A shallow patch rich in alanine and glycine offers a binder few side chains to grip, so recognition has to draw on close shape matching and on the polar groups of the backbone. The target here, the quinol monooxygenase YgiN from Actinomycetes, poses this problem: its site combines an alanine-rich helical surface, some larger hydrophobic and acidic residues, and the edge of a β-strand.

Target sequence: MTTTVVAEIRPLAGQEREVEQALRAAVTRVLAEDRGCERYELNTDPTDGSYVMIERWADEAALAEHAAGPAFADLGTALEGRLAQPIVVRALHPLT

Starting minibinder, 92 residues: HKVISLSEGEKEEILKAIADQGGFDSKEFGEGSEILQVLQLGENTLQILLAYLERDGEYESENYLVATVKKVGDKWKVTFYAVIKTFPKPIQ

All structures and effects on binding described here come from computation, not experiment.

In the starting model, the binder's fourth strand pairs with the target's strand at Ile87 and Val89, while its first three strands face the helical surface. Each design makes one or more replacements in the incumbent, the best binder so far, and these carry forward only if the design beats it.

We begin with Q47I, on the binder's second strand, where Gln47 rests against target Ala68. Against the incumbent, the Q47I variant loses heavily on predicted affinity. The model cannot place this binder reliably, so there are no new contacts to read. One possibility is that a β-branched, nonpolar side chain fits poorly so near the target's backbone.

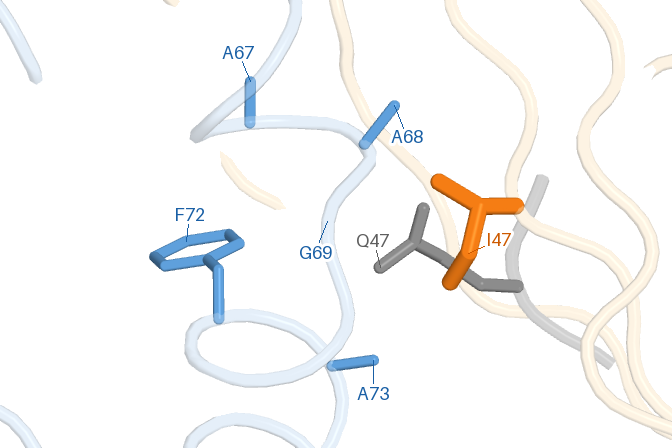
Q47I, with the old side chain in gray, the new one in orange, and target Ala67, Ala68, Gly69, Phe72 and Ala73 in blue. Here and below, any dashes link polar atoms that lie close in one sampled model; the text goes by what most predictions agree on, which may be fewer bonds.

Q47H replaces the same glutamine beside target Ala68. The computed binding call is a large gain, and this design becomes the incumbent. His47 hydrogen-bonds to the backbone of target Ala67 and lies against Ala68, Phe72 and Ala73. Binder Gln37 and Leu49 also settle onto target Ala68, and binder Leu39 onto target Pro70. The imidazole probably suits this spot because it combines a hydrogen-bonding nitrogen with a flat face for packing.

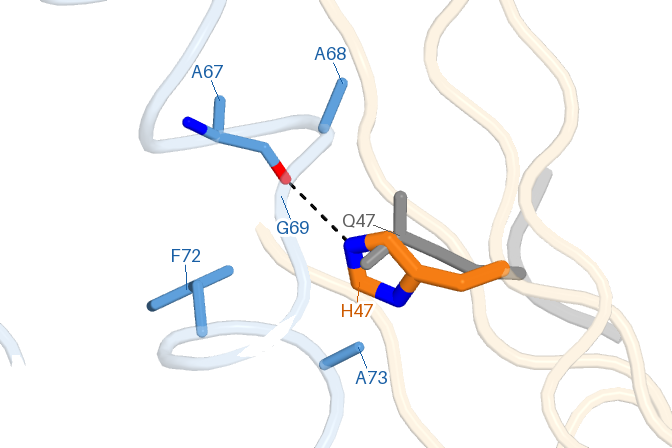
Q47H beside target Ala67, Ala68, Phe72 and Ala73.

Q37L alters the first strand, where Gln37 touches target Ala68 and, in the starting model, hydrogen-bonds to its backbone. The variant is expected to bind more weakly than the incumbent. Leu37 still touches Ala68, so packing does not explain the loss, though the missing amide may.

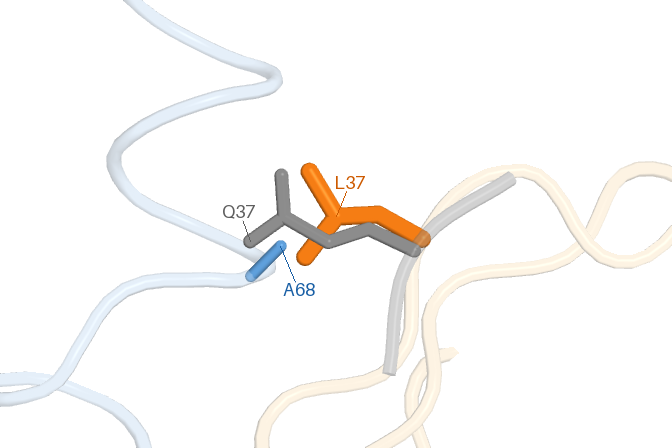
Q37L beside target Ala68.

L41I, on the same strand, exchanges the leucine that meets target Ala73 for its isomer. Once L41I is in the sequence, predicted affinity is essentially unchanged, so Leu41 stays. Ile41 reaches the same alanine, suggesting that this contact is indifferent to where the side chain branches.

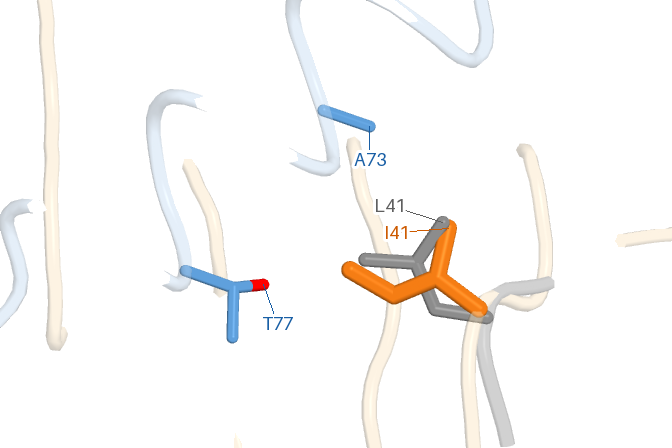
L41I with target Ala73 and Thr77.

Y81M lies on the fourth strand, where Tyr81 covers target Pro86 and pairs through its backbone with target Ile87. Against the incumbent, the variant wins on modelled affinity and is carried forward. Met81 keeps both interactions, so the contacts give no clear reason for the gain.

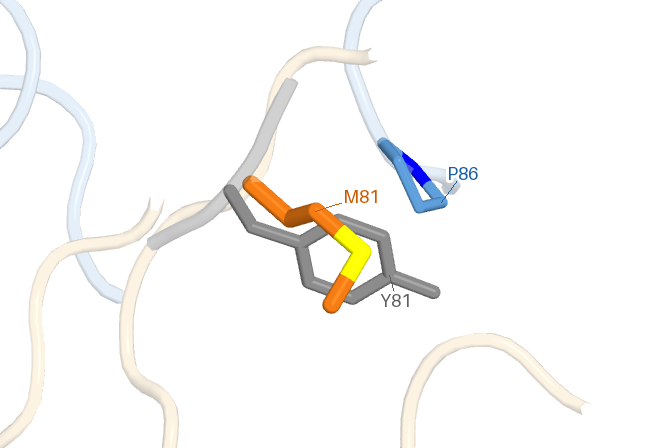
Y81M next to target Pro86.

L49K puts a charge on the second strand, where Leu49 leans on target Ala68. The predicted binding call is a large loss. Lys49 still reaches Ala68, but binder Gln37 no longer packs there. A likely cost is drawing an ammonium group partly out of water against alanines that cannot compensate its charge.

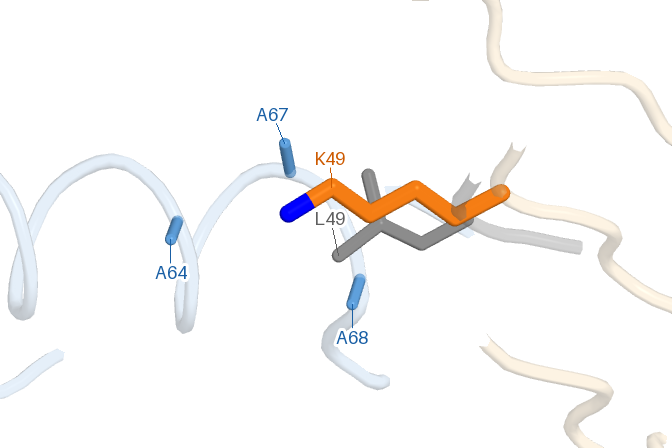
L49K with target Ala64, Ala67 and Ala68.

M81Q returns to the methionine that touches target Pro86 and pairs with Ile87. This variant is expected to bind on par with the incumbent, and Met81 remains. Gln81 preserves both interactions, although binder Gln37 loses its hydrogen bond to target Ala68. Perhaps a flexible, unbranched side chain matters more here than hydrophobicity.

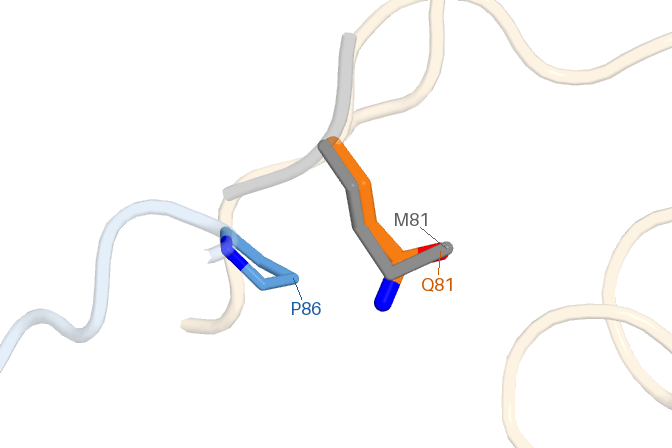
M81Q next to target Pro86.

T86F sits in the loop after the fourth strand, where Thr86 makes no lasting contact with the target. With T86F in the sequence, computed affinity is higher, and the design takes over as incumbent. Phe86 lies against target Glu60 and Ala91, and binder Tyr64 gains a hydrogen bond to Glu60. The ring seems to span a gap that threonine cannot, extending the interface.

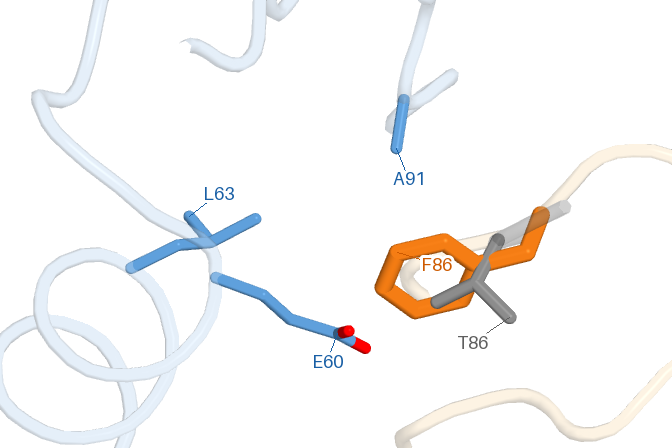
T86F with target Glu60, Leu63 and Ala91.

F80T shrinks a fourth-strand residue whose ring nestles among target Phe72, Gly76, Leu79 and Ile87. Against the incumbent, the variant loses on predicted affinity. Thr80 hydrogen-bonds to the backbone of target Gly76 and touches Gly76, Leu79 and Glu80, but misses Phe72 and Ile87. The new polar bond apparently does not repay the lost hydrophobic burial.

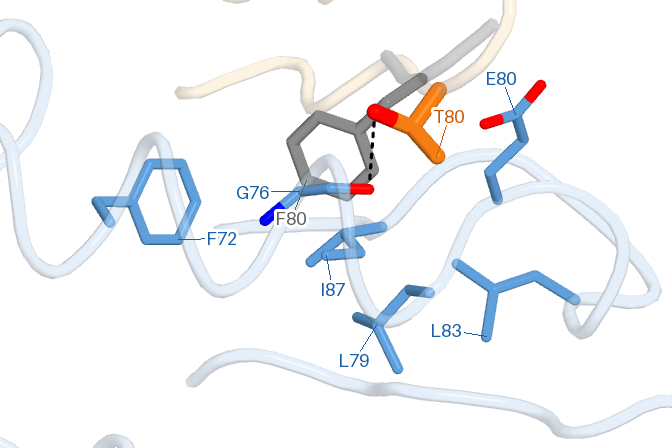
F80T among target Phe72, Gly76, Leu79, Glu80 and Ile87.

H47K replaces the histidine that bonds to the backbone of target Ala67 and contacts Ala68, Phe72 and Ala73. The modelled binding call is a large loss. Lys47 hydrogen-bonds to the backbones of Ala67 and Ala68, yet packs only against Ala73, and binder His1 and Gln37 lose their hydrogen bonds to the target. Backbone bonding alone thus seems insufficient without the ring's shape, and the charge may add a penalty.

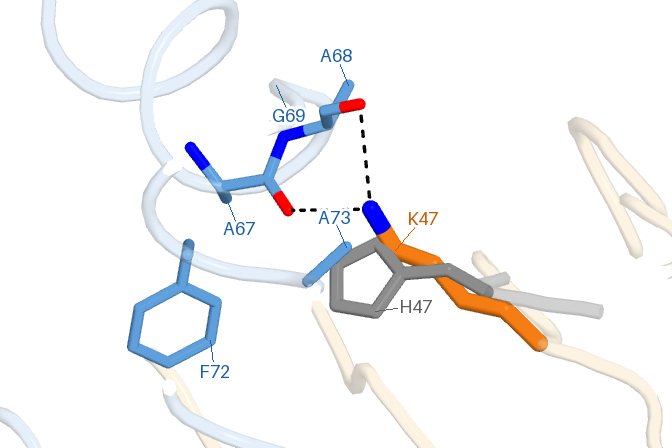
H47K beside target Ala67, Ala68, Phe72 and Ala73.

F80I puts an aliphatic side chain in place of the ring that meets target Phe72, Gly76, Leu79 and Ile87. The variant is predicted to bind more weakly than the incumbent. Ile80 touches target Gly76, Leu79 and Glu80 but, like threonine, falls short of Phe72 and Ile87. The position appears to need reach as well as hydrophobicity.

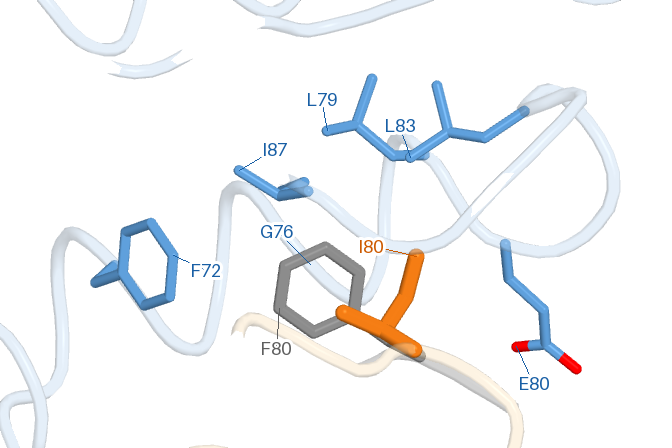
F80I among target Phe72, Gly76, Leu79, Glu80 and Ile87.

F80N brings a small amide to the same hydrophobic hollow occupied by binder Phe80. Once F80N is in place, expected affinity is lower. Asn80 retains only target Gly76, which again suggests that the ring's value lies in filling the space over this glycine and reaching its larger neighbors.

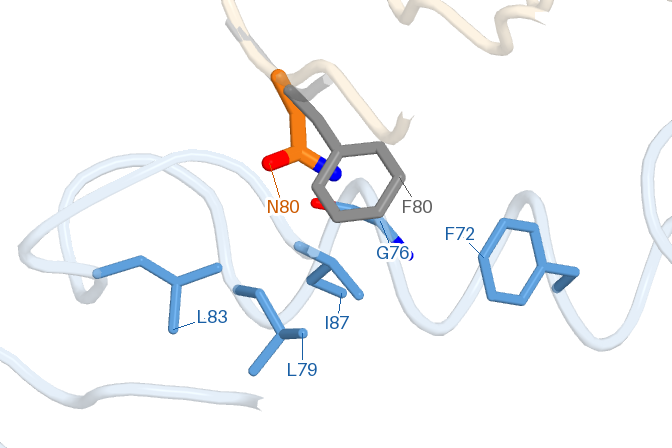
F80N among target Phe72, Gly76, Leu79 and Ile87.

V66W enlarges a third-strand residue that contacts target Ala67 and Phe72. Against the incumbent, the variant loses by a wide margin on computed affinity. No dependable arrangement of the complex emerges. The indole is plausibly too bulky for the space between the binder's sheet and the target's helices.

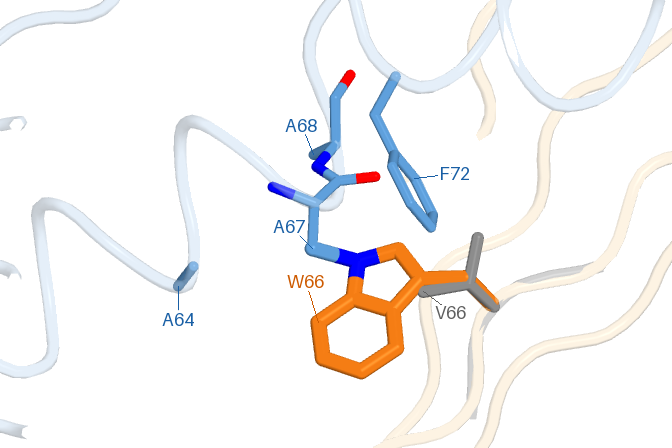
V66W with target Ala64, Ala67, Ala68 and Phe72.

H47V removes the imidazole that bonds to target Ala67 and lies against Ala68, Phe72 and Ala73. The predicted binding call is a large loss. Val47 touches only Ala73, and binder Gln37, Leu39 and Leu49 each give up packing. As with isoleucine, a branched hydrocarbon probably supplies neither the hydrogen bond nor the flat surface that helps seat these strands.

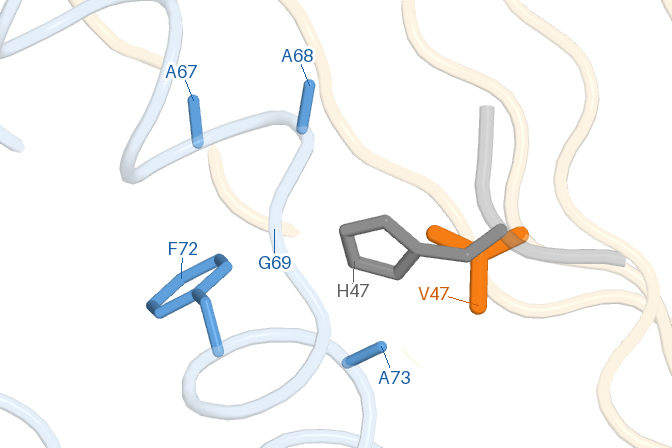
H47V beside target Ala67, Ala68, Phe72 and Ala73.

L39S+K85F changes first-strand Leu39, which touches target Pro70, and fourth-strand Lys85, whose backbone pairs with target Val89 and Ala91. The variant is expected to bind about as well as the incumbent, and neither replacement is kept. Ser39 merely grazes target Ala68, while Phe85 maintains the pairing and adds contact with target Val88. Binder Gln37 and Tyr64 lose their hydrogen bonds to the target. The effects may cancel, or both may be small.

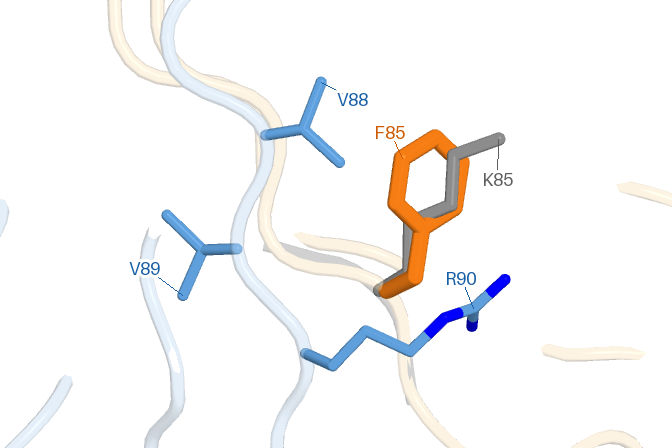
K85F with target Val88, Val89 and Arg90.

H47N+A82W alters the histidine at target Ala67, Ala68, Phe72 and Ala73 together with fourth-strand Ala82, which touches target Phe72 and Ile87. With both in the sequence, modelled affinity is far lower. Asn47 keeps only Ala73. Trp82 spreads across target Phe72, Leu75, Leu79, Ile87 and Val89, while binder Phe80 parts from Phe72. Losing the histidine, crowding by tryptophan, or both could be responsible, and this design cannot separate them.

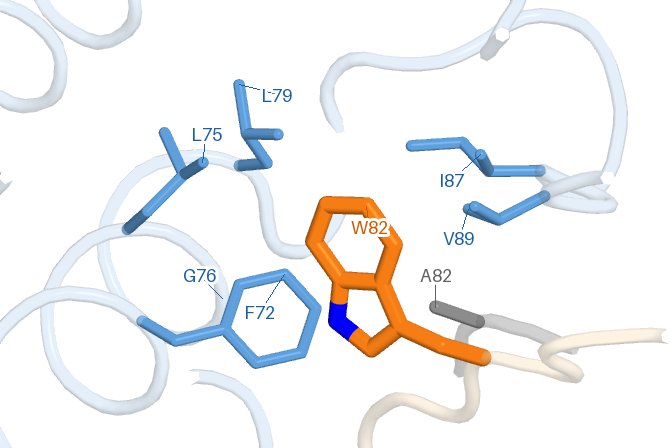
A82W among target Phe72, Leu75, Leu79, Ile87 and Val89.

V66A+F87P trims the valine that contacts target Ala67 and Phe72 and replaces binder Phe87, a loop residue with no persistent target contact. Against the incumbent, the variant wins on predicted affinity, and both replacements are kept. Ala66 still meets Phe72, and Pro87 only brushes target Ala91 and His93. Binder Leu49 gains target Ala67, while binder His47 loses Phe72. Alanine may allow a closer approach and proline may stiffen the loop, but neither can be credited alone.

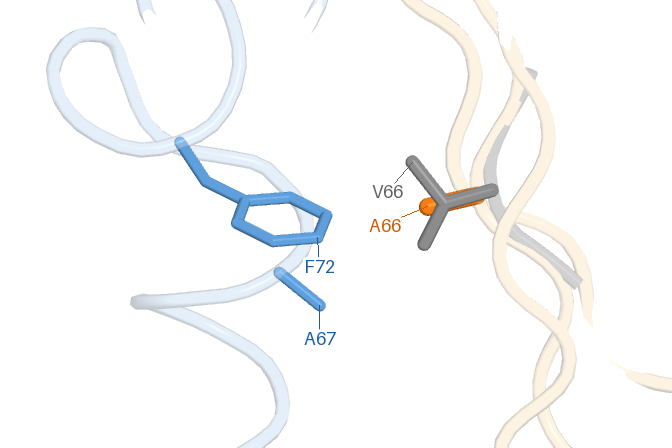
V66A with target Ala67 and Phe72.

The best design overall carries Q47H+V66A+Y81M+T86F+F87P. Its interface is modelled with confidence, and it is predicted to bind far better than the start.

Final sequence: HKVISLSEGEKEEILKAIADQGGFDSKEFGEGSEILQVLQLGENTLHILLAYLERDGEYESENYLAATVKKVGDKWKVTFMAVIKFPPKPIQ

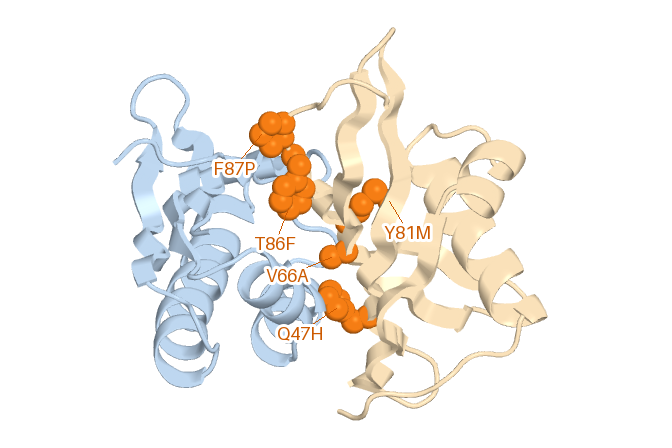
The whole final complex, with the target in pale blue, the binder in pale orange, and side chains that differ from the start as orange spheres.

What does this target want from a binder? At the alanine-rich surface, the predictions favor histidine at binder position 47, which both bonds to the backbone and packs against it. Around it they favor Gln37 over leucine and Leu49 over lysine, and accept leucine or isoleucine at 41. Position 66 appears to need a small side chain, though alanine is supported only in company with Pro87.

Along the target's strand edge, the favored designs keep backbone pairing through binder positions 81, 83 and 85, with methionine or glutamine at 81. Phenylalanines flank this stretch, binder Phe80 reaching target Phe72 and Ile87, and binder Phe86 extending to target Glu60 and Ala91. The predictions argue against lysine at binder positions 47 or 49, branched aliphatic residues at 47, tryptophan at 66, and smaller side chains at 80.